A tryptophan on a helix is the most distinctive residue of this site, with further aromatic side chains on a neighbouring loop and strands. The target is a DUF551 domain-containing protein from a Magnetococcales bacterium, possibly just one domain of it, and the binder is a nanobody.

Target sequence: MTQTEQSFKKKTLSELSKQFESWGFTDIRTPHLPEKHLPTRTVSGFHPDMTFKKHNVLFIVEVVSGGVLENDGNFDKWLVYSDRAKDVKGCFWILVPEGCKVEFVSKINDLYINASVHEL

Starting nanobody: QVKLEESGGGLVQAGGSLRLSCAASGSVSNADLVGWFRQAPGKEREFVADIMFGNDVPYYADSVKGRFTIYRDNYKNTVYLQMNSLKPEDTAVYYCNAQFLRRLSKYWGQGTQVTVSS

Computed backbone of the complex, before any changes:
């Protein structure tokens, strides 16, 4: 992961963490904010960017700064996260840049990844 | 810039029904989380129900479960609260809350009065 990607994730997840606390989400975990949150638990050796609970339902969250091509190496782990969310009756969210939703939805459908795609 | 407008409140006899609406205007996208809250005089605002876009699994406070149904109209950026079997204890001002991942924003409506007479 590049320094630019690390900086993007840290900034974005810091803002998300504050907002999600105000939304009443609990048990917020992220490896990118170690001063404030515990790291996410691994899913088959991967660390999701963030997890949280809403009404005791687990949400797995990934944030990205680029389009589908820039994220070609991430879809294998996203399938793993999709499967975990299904197993625990939780949700998997992929947060993408403005304008990228359609291409990510198309790609994850082709790969049978069950996730909600949200634009930032 | 986003404005939430609640409607559908009013006076109804116990056992009756009302449907509240929460319409969002000025938004580029649908809200990611929409909830209904209520506040009776002298009490704290309490959660009633919410629904998240994408997963679309509604969640309800125990006091309204089985009587109230929250659902959305994806085309109108509108969320509804169908309230059946109303009781005097449901009397309150009902507020809509909408939360957006885009720009991480949160909005409240002005409230709509629901009064249930015995």
């Amino acid at each position: 992961m590049t320094q630019t990607e690390q900086s993007f994730k840290k900034k974005t997840l810091s803002e998300l963490s504050k907002q999600f606390e105000s939304w009443g989400f609990t048990d917020i975990r992220t490896p990118h904010l170690p001063e404030k949150h515990l790291p996410t638990r691994t899913v088959s050796g991967f660390h999701p960017d963030m997890t949280f609970k809403k009404h005791n339902v687990l949400f797995i969250v990934e944030v990205v700064s680029g389009g589908v091509l820039e994220n070609d190496g991430n879809f294998d782990k996203w399938l793993v996260y999709s499967d975990r969310a299904k197993d625990v009756k939780g949700c998997f969210w992929i947060l993408v840049p403005e304008g990228c939703k359609v291409e990510f939805v198309s790609k994850i459908n082709d790969l049978y990844i069950n996730a909600s795609v949200h634009e930032l | 810039q986003v404005k939430l407008e609640e409607s559908g409140g009013g006076l109804v006899q116990a056992g009756g029904s009302l449907r509240l609406s929460c319409a969002a205007s000025g938004s580029v996208s649908n809200a990611d989380l929409v909830g209904w809250f209520r506040q009776a005089p002298g009490k704290e605002r309490e959660f009633v129900a919410d629904i998240m876009f994408g997963n679309d699994v509604p969640y309800y406070a125990d006091s309204v479960k089985g009587r109230f149904t929250i659902y959305r109209d994806n085309y109108k950026n509108t969320v509804y609260l169908q309230m059946n079997s109303l009781k005097p204890e449901d009397t309150a001002v009902y507020y809509c809350n909408a939360q957006f991942l885009r720009r991480l924003s949160k909005y409240w409506g002005q409230g709509t009065q629901v009064t249930v007479s015995s």

Structures and binding changes all come from a prediction model's assessment of the interface, with nothing measured at the bench. Numbering runs sequentially along each chain, not by an antibody scheme.

That tryptophan is W23. At the start, the nanobody's CDR3 places Q99 against it and L101 among target F20, W23, W93 and H118. From CDR2, M52 lies against target F25, K54, F59 and W93, and D50 forms a salt bridge with K54. Each variant is built on and compared with the template, the best design so far.

The first variant changes CDR3, F to D at position 100 and S to Y at position 105, and is less likely to bind, by the model. Both original residues only graze the target, near W23. The variant has no reliable placement, so the cause is unclear.

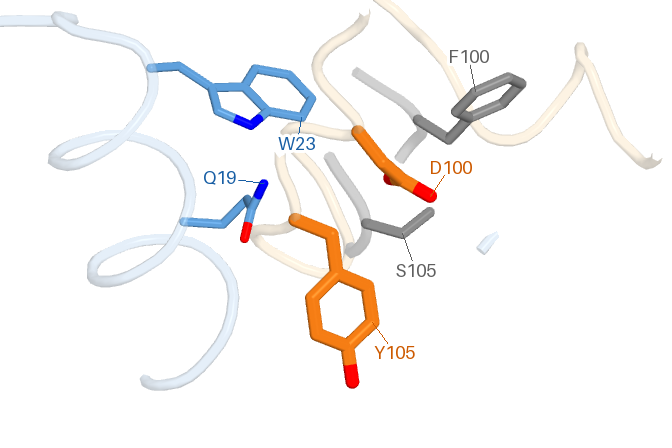
F to D at 100 and S to Y at 105, laid onto the earlier pose near Q19 and W23, with old side chains gray, new ones orange and target residues blue. Here and below, any dashes link polar atoms that lie close in one sampled model; the text follows the consensus of the predictions, so the two can differ.

With D to Y at position 32, N to R at position 55 and Q to E at position 99, the score is about level. In CDR1, Y32 exchanges a hydrogen bond to target H118 for aromatic contact with W23, F25 and W93. R55 reaches the target's G90 backbone, and E99 leaves W23 to pair with target K54. Gains and losses may cancel, and the template stays.

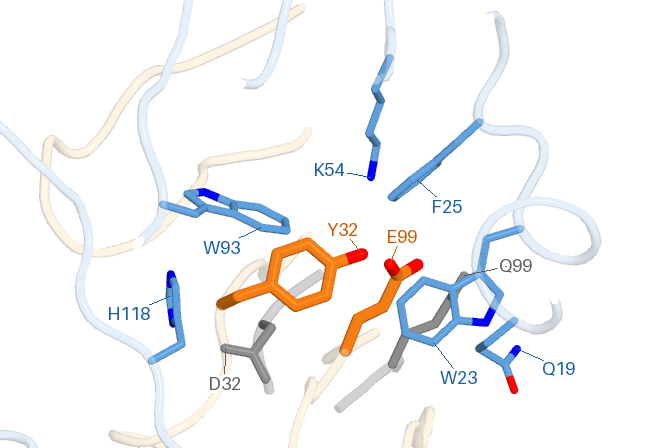
D to Y at 32 and Q to E at 99, with target W23, F25, K54, W93 and H118.

Combining D to L at position 50, F to L at position 53 and L to F at position 101 leaves predicted affinity much the same. The pose shifts: L50 gives up the salt bridge for target W23 and F25, L53 lets go of H118, and framework F37 and F47 meet W23. F101 still finds a hydrophobic berth, among target L16, F20, W93 and L95. Nothing is carried forward.

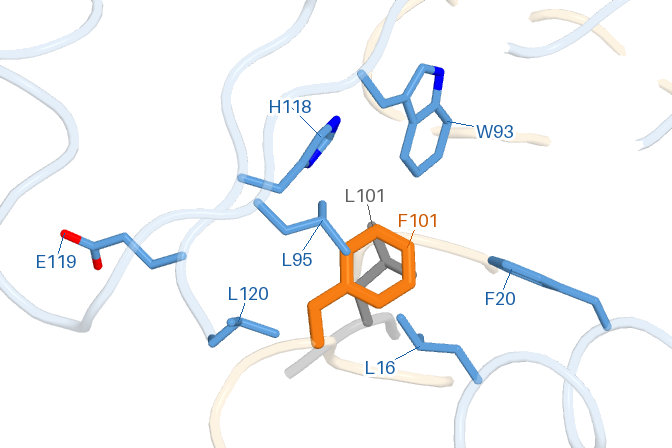
L to F at 101, among target L16, F20, W93, L95 and H118.

M to L at position 52, alone, is expected to enhance affinity. Leucine keeps target F25, F59 and W93 and exchanges K54 for W23, while binder N55 gains a hydrogen bond to W93. A branched, less flexible side chain probably fits these rings more snugly. This becomes the template.

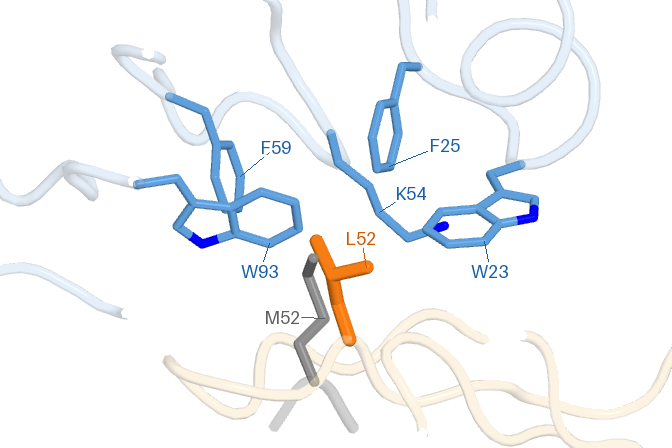
M to L at 52, with target W23, F25, K54, F59 and W93.

F to G at position 53, R to N at position 102 and L to H at position 104 together make binding about equally likely, by the model. The ring at 53 was hardly engaged, and H104 loses touch with target Q19. N102 trades target E98, E119 and L120 for helix residues E15, L16 and Q19, suggesting that arginine's salt bridge to E119 is replaceable. The template is unchanged.

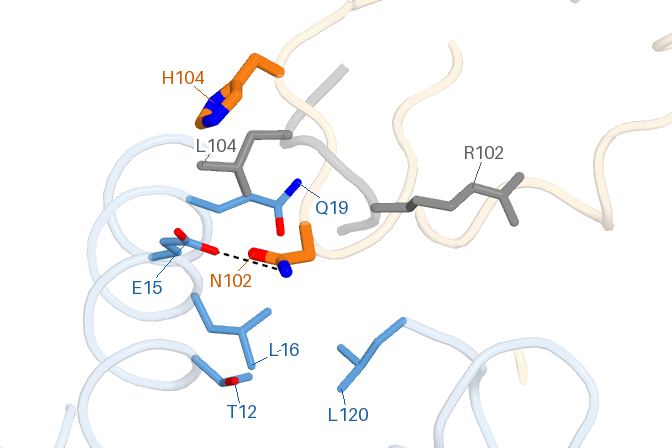
R to N at 102 and L to H at 104, with the old binder laid onto the new pose near target E15, L16 and Q19.

The next variant carries N to D at position 30, L to F at position 33 and D to N at position 50, and is far inferior by the score. No convincing complex emerges. N30 had no stable contact, so suspicion falls on a bulkier residue against target W23, or on losing the charge that paired with K54, although an earlier variant managed without that charge.

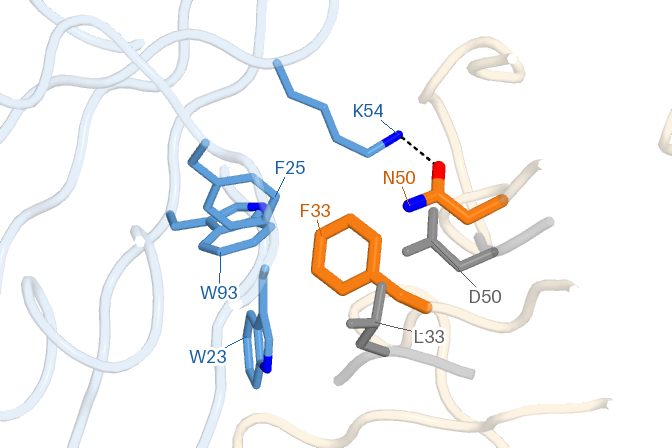
L to F at 33 and D to N at 50, near target W23, F25 and K54.

L to Y at position 33 with N to I at position 55 is expected to reduce affinity. Y33 still meets target W23. I55 touches target F59 and C91 but cannot make asparagine's hydrogen bond to W93. Either that loss or the larger ring at 33 could be responsible.

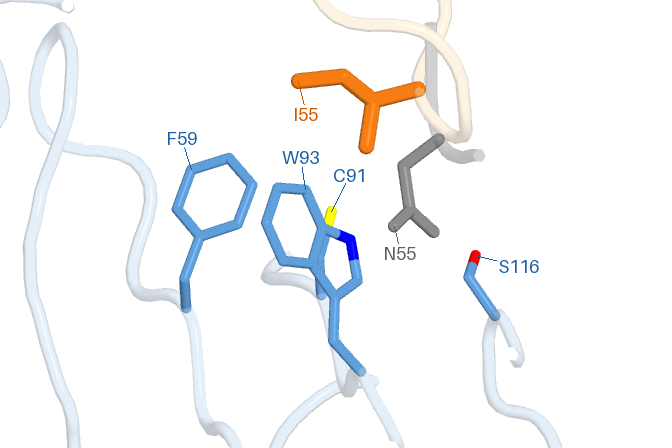
N to I at 55, beside target F59, C91 and W93.

With F to Y at position 53, L to A at position 101 and R to N at position 102, the model finds binding much less likely. It cannot settle on a pose. Changes at 53 and 102 have been tolerated, so I suspect alanine, too short to fill leucine's place among target F20, W23, L95 and H118.

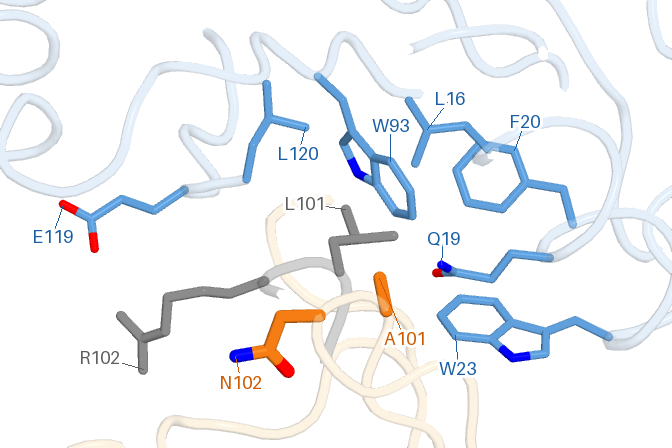
L to A at 101 and R to N at 102, near target F20, W23, E119 and L120.

S to R at position 29, V to I at position 57 and R to G at position 102 give a variant that is superior by the score. R29 brings a previously idle CDR1 position against target E119. I57 extends its hydrophobic contact from target F59 to the target's V57 and C91. G102 gives up the E119 salt bridge, but its backbone and that of F100 now hydrogen-bond to target Q19, perhaps because glycine lets the loop settle against the helix. The credit cannot be divided, and all three enter the template.

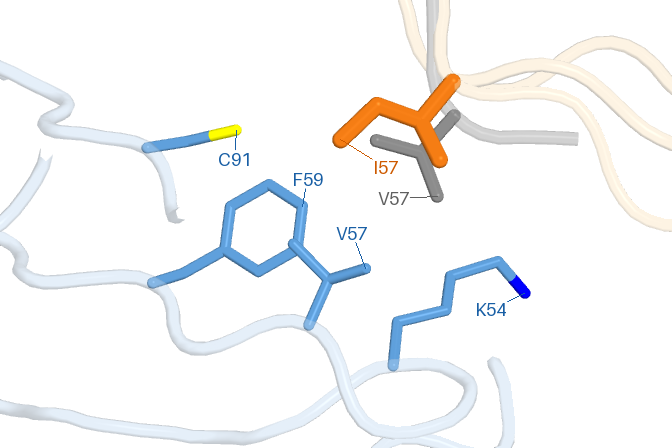
V to I at 57, with the target's K54, V57, F59 and C91.

Q to N at position 99 has no appreciable effect on predicted affinity. The shorter amide still touches target W23 but loses its hydrogen bond, which therefore seems to contribute little. The template keeps glutamine.

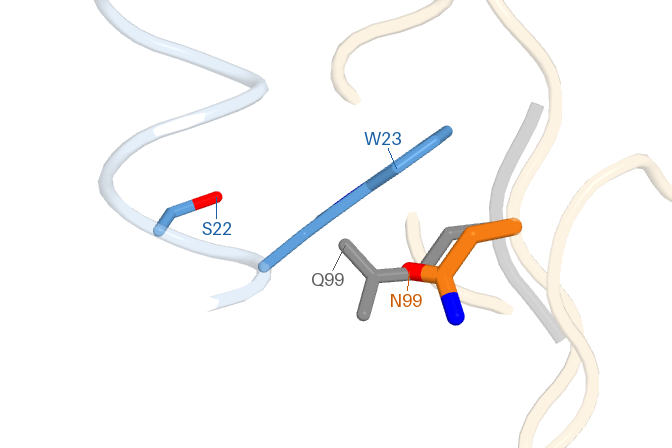
Q to N at 99, beside target S22 and W23.

A variant with N to G at position 55, Y to H at position 59 and L to G at position 101 is far less likely to bind, by the model. No trustworthy pose remains. The glycines remove both the hydrogen bond to target W93 and the side chain lodged among F20, W23 and W93. The latter echoes the alanine result, though again it is not isolated.

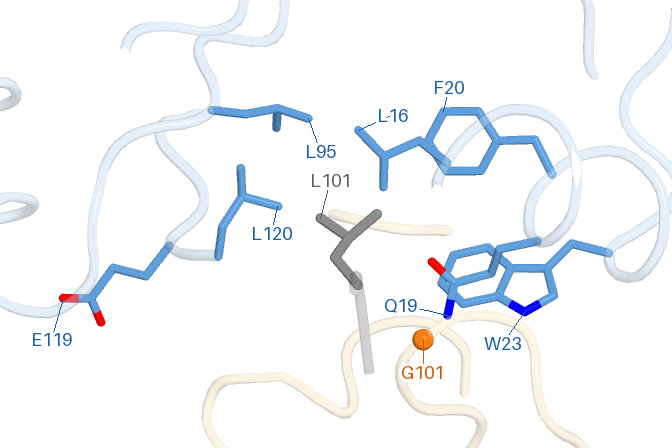
L to G at 101, laid onto the earlier pose among target L16, F20, W23 and L95.

On its own, N to E at position 55 is inferior by the score. Glutamate keeps target C91 and the hydrogen bond to W93, and adds one to S116, so the contacts do not explain the decline. A charge beside this hydrophobic patch may be costly to desolvate.

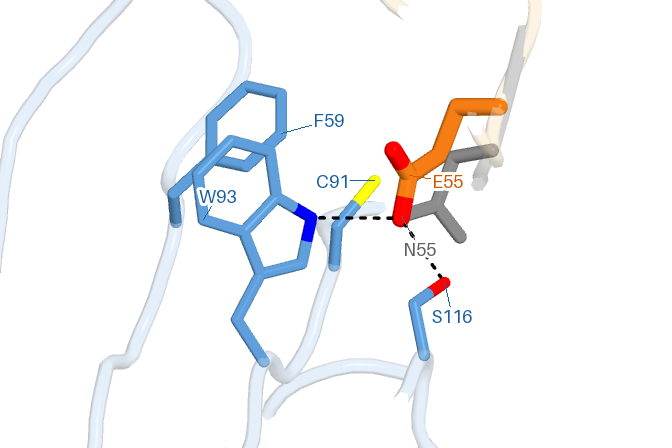
N to E at 55, with target F59, C91, W93 and S116.

L to P at position 33, L to W at position 52 and N to Q at position 55 are together expected to reduce affinity sharply. The model offers no dependable complex. Tryptophan may be too large for leucine's place between target W23, F25, F59 and W93, but proline could equally distort CDR1.

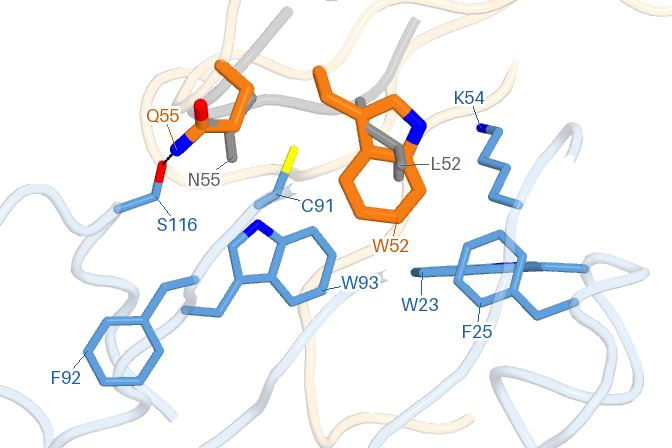
L to W at 52 and N to Q at 55, near target W23, F25, C91 and W93.

Next come D to G at position 32, L to Y at position 52 and Y to L at position 59, a combination far inferior by the score. Y52 keeps leucine's partners and adds a hydrogen bond to target K54, and L59 still reaches H55. However, G32 loses its bond to target H118, and binder N55 and L101 lose their contacts with W93. The larger ring may displace its neighbours, or the loss at 32 may matter more.

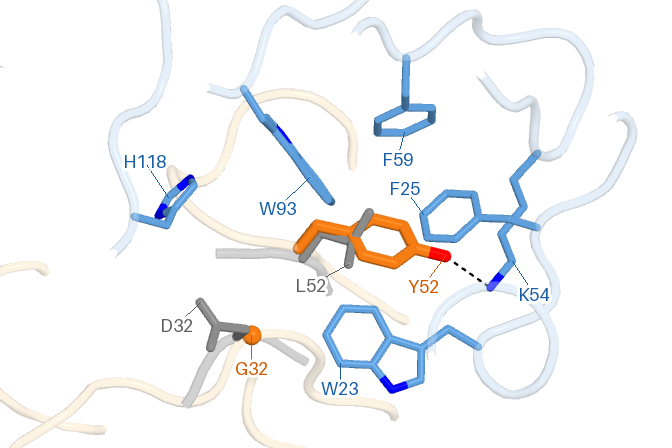
L to Y at 52 and D to G at 32, with target W23, F25, K54, W93 and H118.

Pairing N to E at position 55 with L to I at position 101 makes binding less likely, by the model. E55 here lacks the hydrogen bond to target W93, whereas I101 keeps leucine's partners and adds L95. Glutamate was unfavorable alone, so isoleucine need not be at fault.

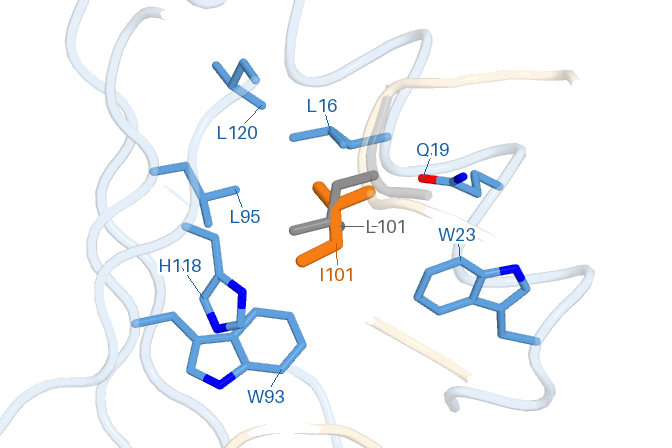
L to I at 101, among target W23, W93, L95 and H118.

Y to E at position 59 is neutral by the score. Contact with target H55 gives way to a salt bridge with K54, apparently an even trade, and the template keeps tyrosine.

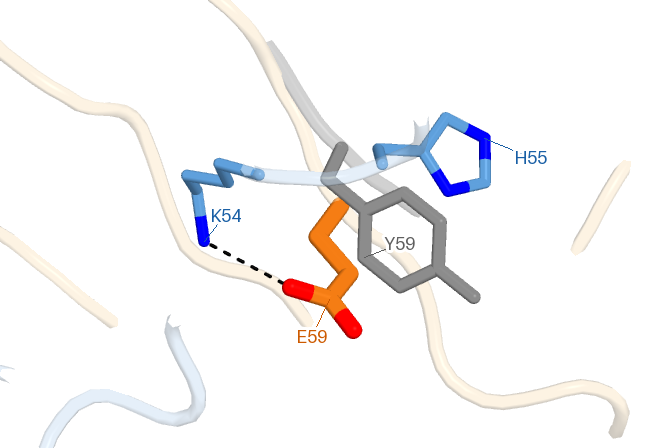
Y to E at 59, beside target K54 and H55.

A to P at position 31 with L to I at position 101 is expected to enhance affinity. I101 again adds target L95 to F20, W23, W93 and H118. P31 makes no lasting contact but may stiffen CDR1, where R29 gains a hydrogen bond to the target's L120 backbone. Neither substitution is tested alone, and both are kept.

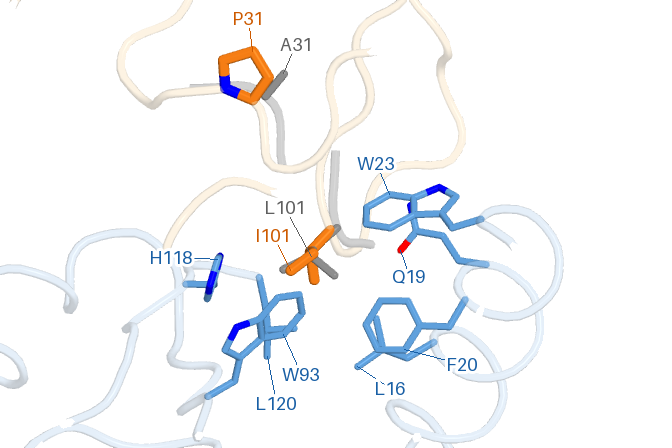
L to I at 101 and A to P at 31, with target F20, W23, W93 and H118.

This last variant is the best of the run, carrying R29, P31, L52, I57, I101 and G102. By the model it is far more likely to bind than the starting nanobody, though its interface is predicted with only moderate confidence.

Final nanobody: QVKLEESGGGLVQAGGSLRLSCAASGSVRNPDLVGWFRQAPGKEREFVADILFGNDIPYYADSVKGRFTIYRDNYKNTVYLQMNSLKPEDTAVYYCNAQFIGRLSKYWGQGTQVTVSS

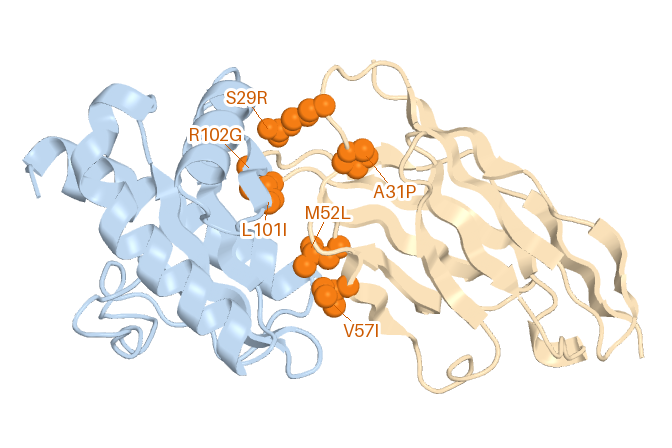
The final complex, with the target pale blue, the binder pale orange and side chains that differ from the start as orange spheres.

The predictions favor a binder that fills the aromatic surface around target W23 and W93 with medium-sized, branched hydrophobic side chains. Position 52 does best with leucine, against W23, F25, F59 and W93. Position 101 needs hydrophobic bulk, with isoleucine in the best design, among F20, W23, W93, L95 and H118. Beside them, the model prefers a small neutral amide at 55, bonded to W93.

Around this core, the favored design has binder D32 at target H118, D50 at K54, I57 at C91, R29 at the chain's end, and the CDR3 backbone around G102 bonded to Q19. Positions 53, 59 and 99 appear more forgiving. The predictions argue against glutamate at 55 and, from combined substitutions only, against alanine or glycine at 101 and aromatic rings at 33 or 52. An extra hydrogen bond or salt bridge is not, by itself, a sign of better predicted binding.